# Changing a minibinder against a DUF2188 domain-containing protein

The target was a DUF2188 domain-containing protein.

Target sequence: MPWNKTDYPPSMKNLEPRVRNKAIEIANALLGEGYEEGRSIAIATAQAEEWNENHPEGETKTQTKSGKSDHSSSKKADSSGHASDHRNIHVVPREDGWAVKKEGKEKPEQIYDVKDEAVKAAKEIVSSKNIRLIIHDKQGKIQTSKIYN

Starting minibinder: SEEYEPMTEEEMIEFMREMVSDYKEIAPKEIASIFRRIYYKYAYRIKEAAEKGDEEAANDLFNKFYAKMEFFKELASQ

In silico complex, binder last:
Amino acid sequence: MPWNKTDYPPSMKNLEPRVRNKAIEIANALLGEGYEEGRSIAIATAQAEEWNENHPEGETKTQTKSGKSDHSSSKKADSSGHASDHRNIHVVPREDGWAVKKEGKEKPEQIYDVKDEAVKAAKEIVSSKNIRLIIHDKQGKIQTSKIYN
Amino acid sequence: SEEYEPMTEEEMIEFMREMVSDYKEIAPKEIASIFRRIYYKYAYRIKEAAEKGDEEAANDLFNKFYAKMEFFKELASQ
């Protein structure tokens, strides 16, 4: 089913228009080659991102670099078949303090008033498990990433 | 007292390499190869920023790459 500028997959909604239009072109071509819809969207979006990185149109009129919205969807594909659910642990800022959460999960494991307490708790969780602890700053950017044993 | 040292260039590169490797386990071959190529472009830019002493730029590039990988992990889960 071909897409266009006004009828495109929801996952493309937040792409830059230039990237989105390229992704639509690629996705339609993949559908025409027999790829399924979901795979066509994923491949096309990835190829459009790479294309955009390699074909800068000069300056985009302004340089807006501050990203936000670190809320990722928690619905995950099939993860593991065993009890090997060793998700990385994040310490992220929130309005009500600092959250310790598993990567890919919506709900935090616990929220702390003080960052040091969140980090201490997170280190206890990852200790001896070969799990990465990812600590964010107040802007939500990754500041530190280490495996604690 | 807090000891949240910023990532060094080497730590950023190691983490980025790990992210691509992990994504390869769940992604179609075509998509995994694309992100390997994007990894090399970002790694080059990060090294260039670090050589200039621009730690903020290096961290921003790392976080852009991280956001891309997170987005594509979400797509793979659909």

All structures and binding outcomes here were computed, not measured.

## S1N

The first candidate changed the binder's opening loop residue, which grazed target D116. The predicted hold was neither tighter nor looser. N1 found no lasting partner, and the starting design remained the reference, the best so far on which each candidate was built.

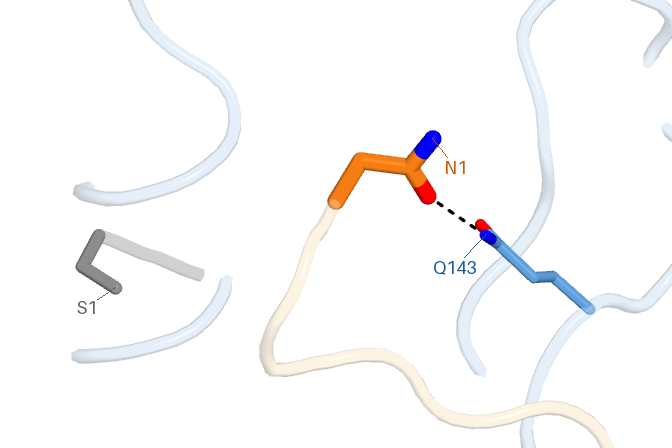
S1N near target Q143, with the old binder overlaid on the new pose (old side chain gray, new orange, target blue). The close-ups each come from a single predicted structure, whose polar contacts are dashed; some don't hold up in repeat predictions, and the text doesn't count them.

## E5D

The backbone of loop residue E5 hydrogen-bonded to target T144. With E5D, modelled binding ended up about as good as before. The pose shifted but the bond survived, probably because it did not depend on side-chain length.

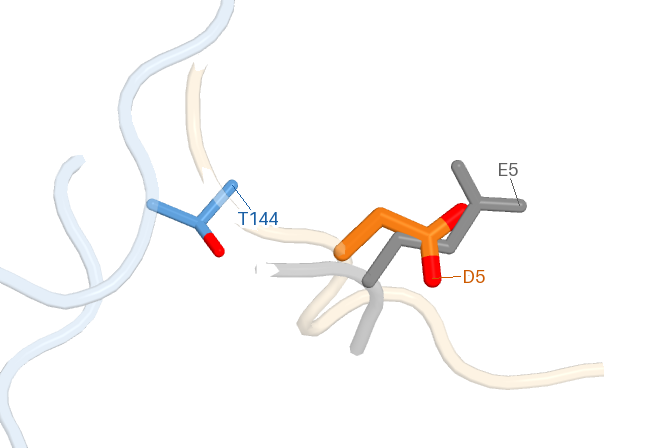
E5D beside target T144.

## E18D

In helix 1, E18 formed a salt bridge with target R132. On this prediction, E18D would make little difference. The shorter acid still reached R132, although the binder moved and lost some helix 2 packing.

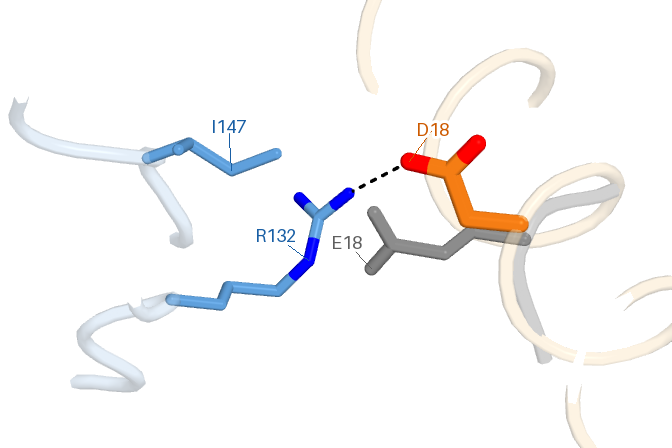
E18D with target R132 and I147, the old binder overlaid on the new pose.

## F15Y

F15, in helix 1, rested against target R132, I134 and S145. The computed verdict on F15Y was a gain, making it the reference. Tyrosine kept the R132 and I134 packing and hydrogen-bonded to target E103. Its hydroxyl probably suited a patch where an acid bordered nonpolar surface.

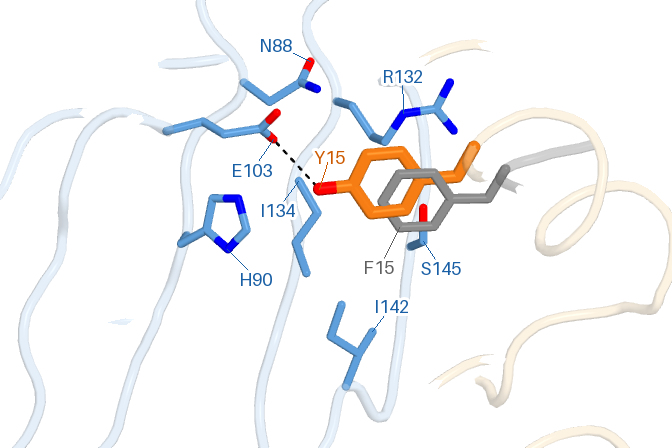
F15Y among target E103, R132, I134 and S145.

## M7L

Loop residue M7 lay along target I142 through S145, pairing backbones with Q143. Changing it to leucine made the predicted hold far looser. L7 kept those contacts, while binder E18 lost a hydrogen bond to target N88, which hardly explained so large a drop.

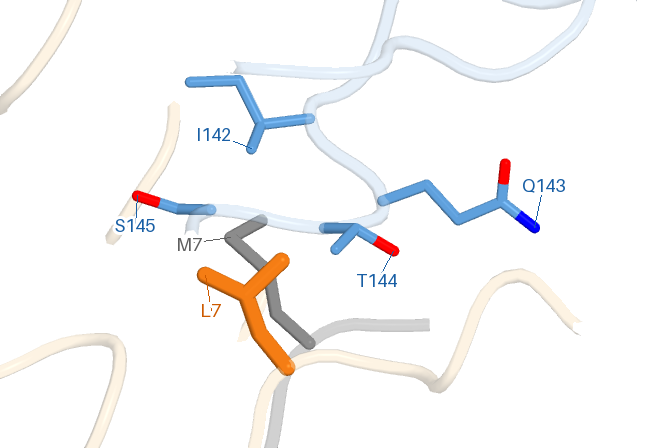
M7L along target I142 through S145.

## Y4E

In the same loop, Y4 touched target K115, V119, I135 and Q143 and hydrogen-bonded to D116. With Y4E, the binder ended up binding worse in the model. The pose shifted, and E4 retained only the I135 and Q143 packing. Its negative charge sat near D116, suggesting repulsion.

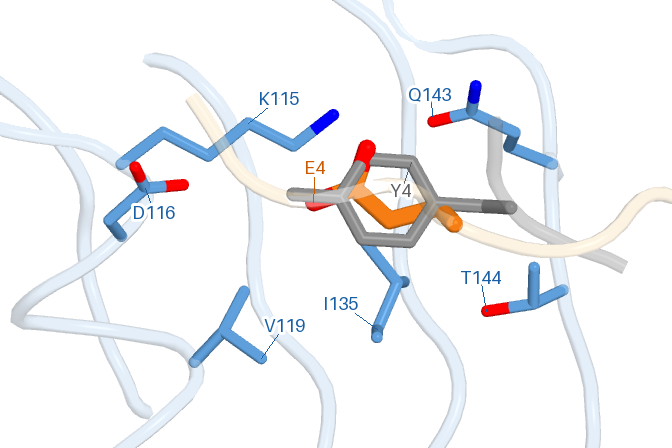
Y4E with target D116, V119, I135 and Q143.

## K73W

K73, in helix 3, formed a salt bridge with target E103. On this prediction, K73W would leave binding much the same. In a shifted pose, tryptophan leaned on target G104 and hydrogen-bonded to its backbone, perhaps offsetting the lost bridge.

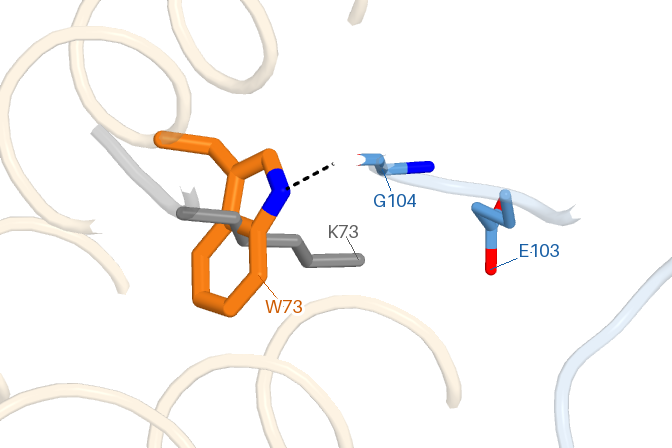
K73W beside target E103 and G104.

## I38Y

I38, in helix 2, lay against target E49 and E50. The computed verdict on I38Y was neutral. Tyrosine traded that packing for a hydrogen bond to E50's backbone, apparently an even exchange. The reference still carried only F15Y.

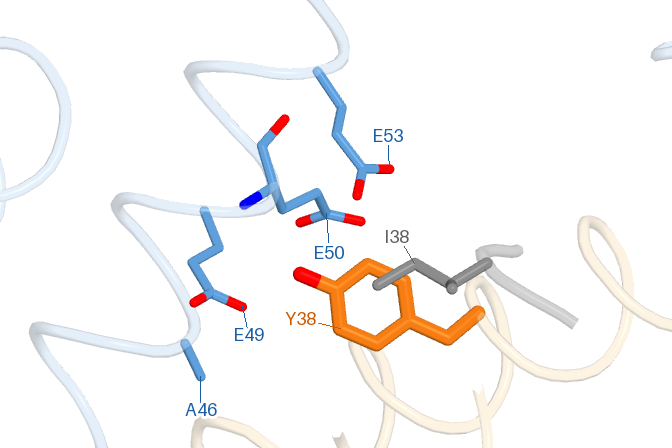
I38Y facing target A46, E49, E50 and E53.

## M69K, E70L and Q78Y

This candidate changed M69 and E70 in helix 3 and Q78 at the binder's tail, none of which had a steady target partner. Together, M69K, E70L and Q78Y tightened the predicted hold, and all joined the reference.

The pose shifted, K69 formed a salt bridge with target E103, and L70 remained unengaged. Y78 settled against target S11, I41 and A42, hydrogen-bonding to S11. Either charge pairing or aromatic packing could have helped, but no change was tested alone.

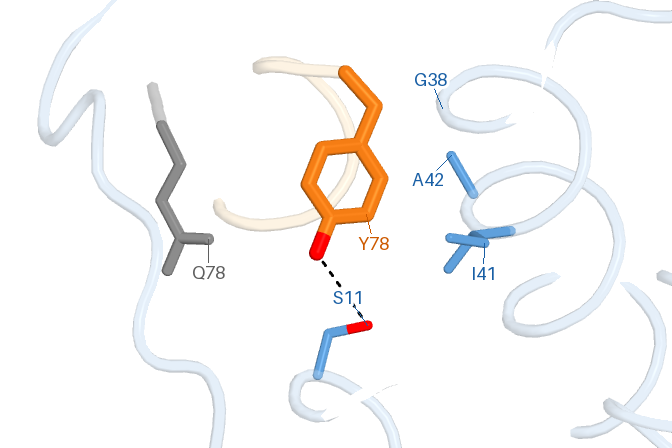
Q78Y with target S11, I41 and A42, the old binder overlaid on the new pose.

## N59L

N59, in helix 3, only brushed target I142. With N59L, predicted binding ended up far worse, and the binder could not be placed reliably. In the starting design, N59 had hydrogen-bonded to I142's backbone. A leucine side chain cannot do that, which may have mattered.

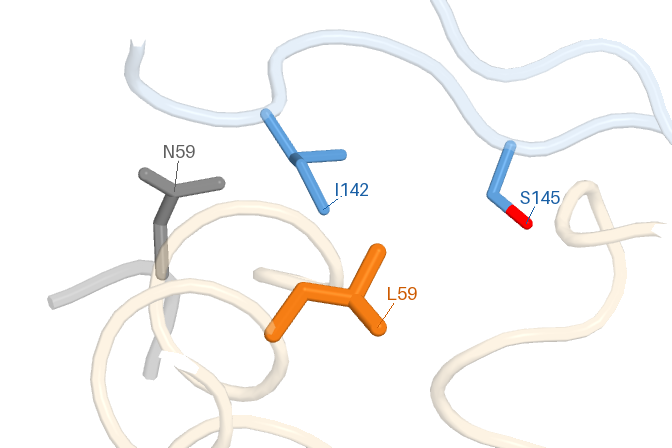
N59L overlaid on the earlier pose, near target I142 and S145.

## D22Y

D22, in helix 1, sat near another acid, target E103. On this prediction, D22Y would make binding about the same. Tyrosine removed the like-charge pairing and met target A83 and D85, but losses elsewhere, including binder Y78's hydrogen bond to target S11, may have cancelled any benefit. The reference kept D22.

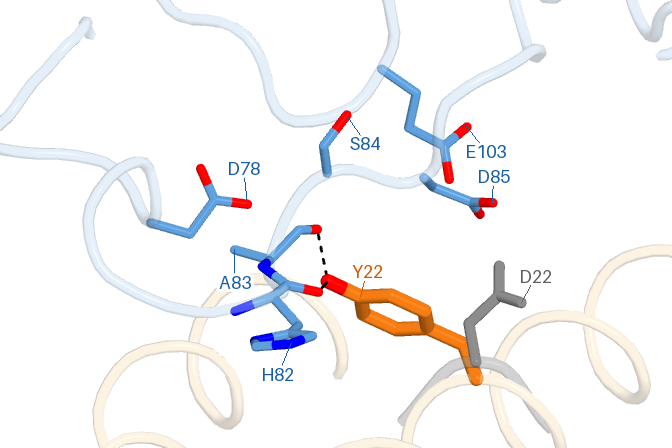
D22Y with target A83, D85 and E103.

## K64Y

K64, in helix 3, had no persistent contact with the target. The computed verdict on K64Y was a large loss. No dependable binding arrangement emerged, and the contacts offered no explanation.

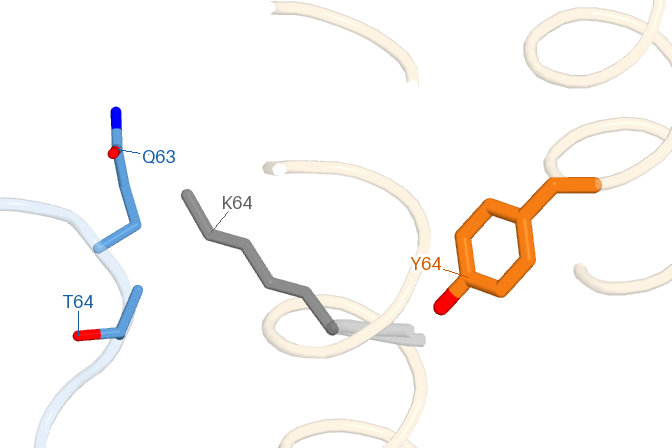
K64Y overlaid on the earlier pose, near target Q63 and T64.

## Y42N

In helix 2, Y42 pressed against target E53 and hydrogen-bonded to it. Changing it to asparagine left the predicted hold far looser and the binder's placement uncertain. Asparagine can form hydrogen bonds too, but probably lacked the ring's reach and packing surface.

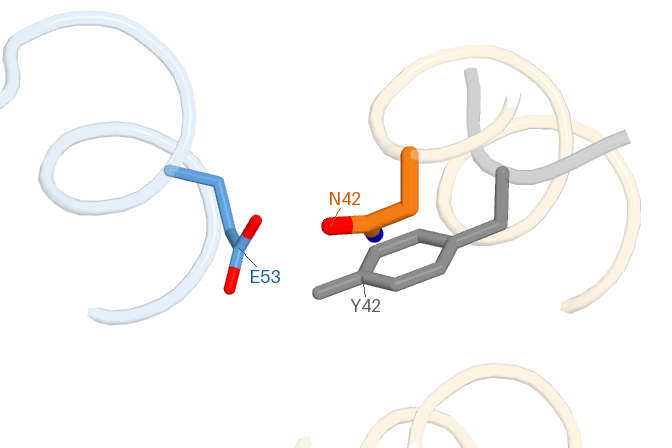
Y42N overlaid on the earlier pose, beside target E53.

## E14W, Y15H and I34K

In helix 1, E14 formed a salt bridge with target R132, while Y15 hydrogen-bonded to target H90 and E103 and touched R132 and I134. I34, in helix 2, lay against target A46, Q47 and E50.

With E14W, Y15H and I34K, modelled binding ended up far worse, without a trustworthy pose. Disturbing both helices' contacts may have been too much, though no single change could be blamed.

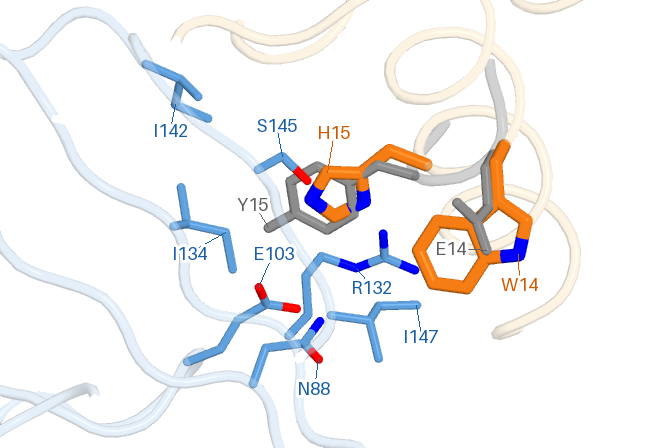
Y15H and E14W overlaid on the earlier pose, near target E103, R132 and I134.

## Y4V

Loop residue Y4 still touched target K115, V119, I135 and Q143 and hydrogen-bonded to D116. On this prediction, Y4V would make binding stronger, and it became the reference.

Valine kept the I135 and Q143 packing, while binder E2 came to rest on target D116, V119 and K120. A smaller side chain may have let the loop settle closer. Glutamate had kept the same packing yet fared worse, suggesting that being uncharged mattered too.

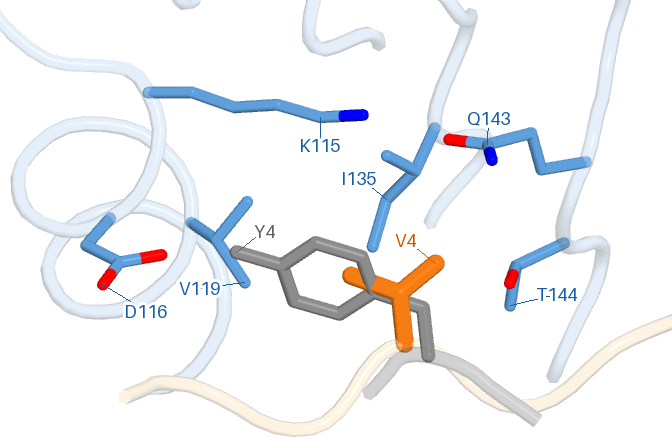
Y4V with target D116, V119, I135 and Q143.

## E25S

E25, in helix 1, had no stable partner on the target. The computed verdict on E25S was a large loss. Serine had no partner either, so the contacts did not explain it. Serine's weaker preference for helices was one possible cause.

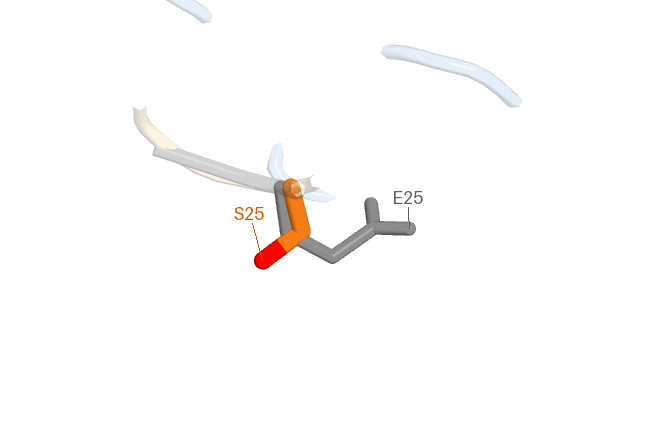
E25S, the old binder overlaid on the new pose, with no target residue close enough to draw.

## D22Y with V4 in place

D22, still near target E103, was changed to tyrosine again, now in the reference carrying Y4V. The predicted hold became far looser, with no reliable placement. The contacts did not reveal why, but a change tolerated in one design evidently need not be tolerated in a close relative.

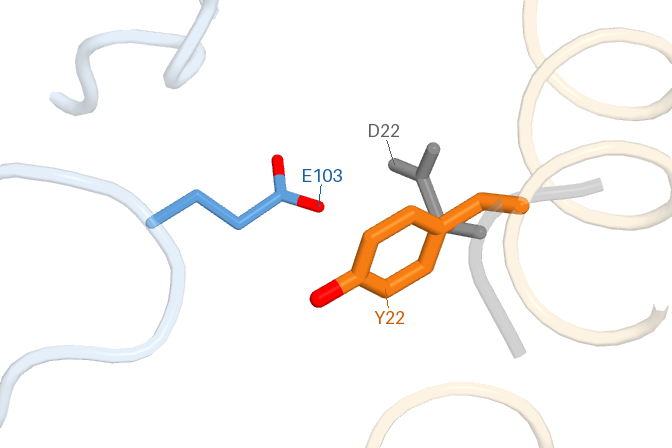
D22Y beside target E103.

## E14Q, Y15D and K41R

In helix 1, E14 grazed target R132 and I147, while Y15 hydrogen-bonded to target E103 and rested on R132, I134 and S145. K41, in helix 2, hydrogen-bonded to target N54. With E14Q, Y15D and K41R, predicted binding ended up worse, so the reference stood.

Q14 lost contact, and D15 only skimmed target R132 and S145. R41 kept the N54 bond and added one to target E53's backbone, but binder M7 lost its backbone pairing with target Q143. Removing the ring at position 15 was a plausible cause, though it was not isolated.

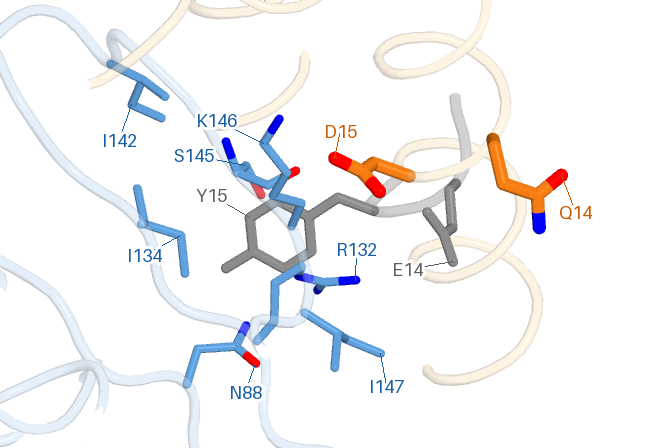
Y15D and E14Q with target R132, I134, S145 and I147.

## What this target wants from a binder

The best design carried Y4V, F15Y, M69K, E70L and Q78Y. It was predicted to bind far better than the start, with a confidently modelled interface.

Final sequence: SEEVEPMTEEEMIEYMREMVSDYKEIAPKEIASIFRRIYYKYAYRIKEAAEKGDEEAANDLFNKFYAKKLFFKELASY

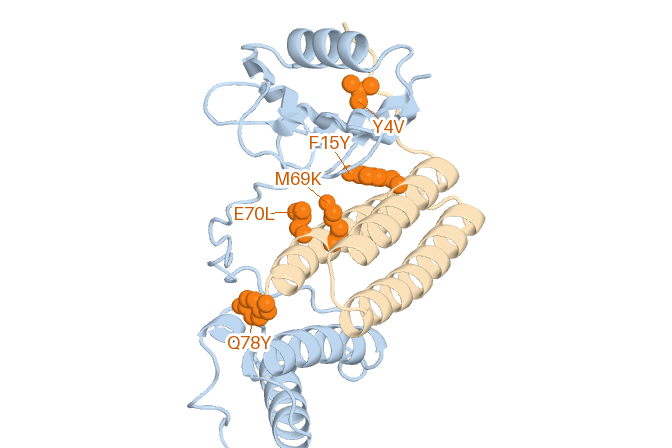
The final complex, with the target pale blue, the binder pale orange and changed side chains as orange spheres.

Along the target's strands, the predictions favored a compact, uncharged valine at binder position 4, methionine at 7, and backbone hydrogen bonds to target Q143 and T144. At binder position 15 they favored tyrosine, which covered target R132 and I134 while bonding to E103.

On the target's helical face, binder I31, I34, I38, F71, F72 and L75 supplied nonpolar packing. Binder R37, R45 and K68 complemented the acidic patch of target E49, E50 and E53, where binder Y42 also bonded. The K69, L70 and Y78 combination was favored as a group, with Y78 still engaging target S11, I41 and A42 in the final model.

The predictions argued against an acid at binder position 4, leucine at 7 or 59, and asparagine at 42. They also urged caution at 22, 25 and 64, where residues with little or no direct grip on the target could still be costly to replace.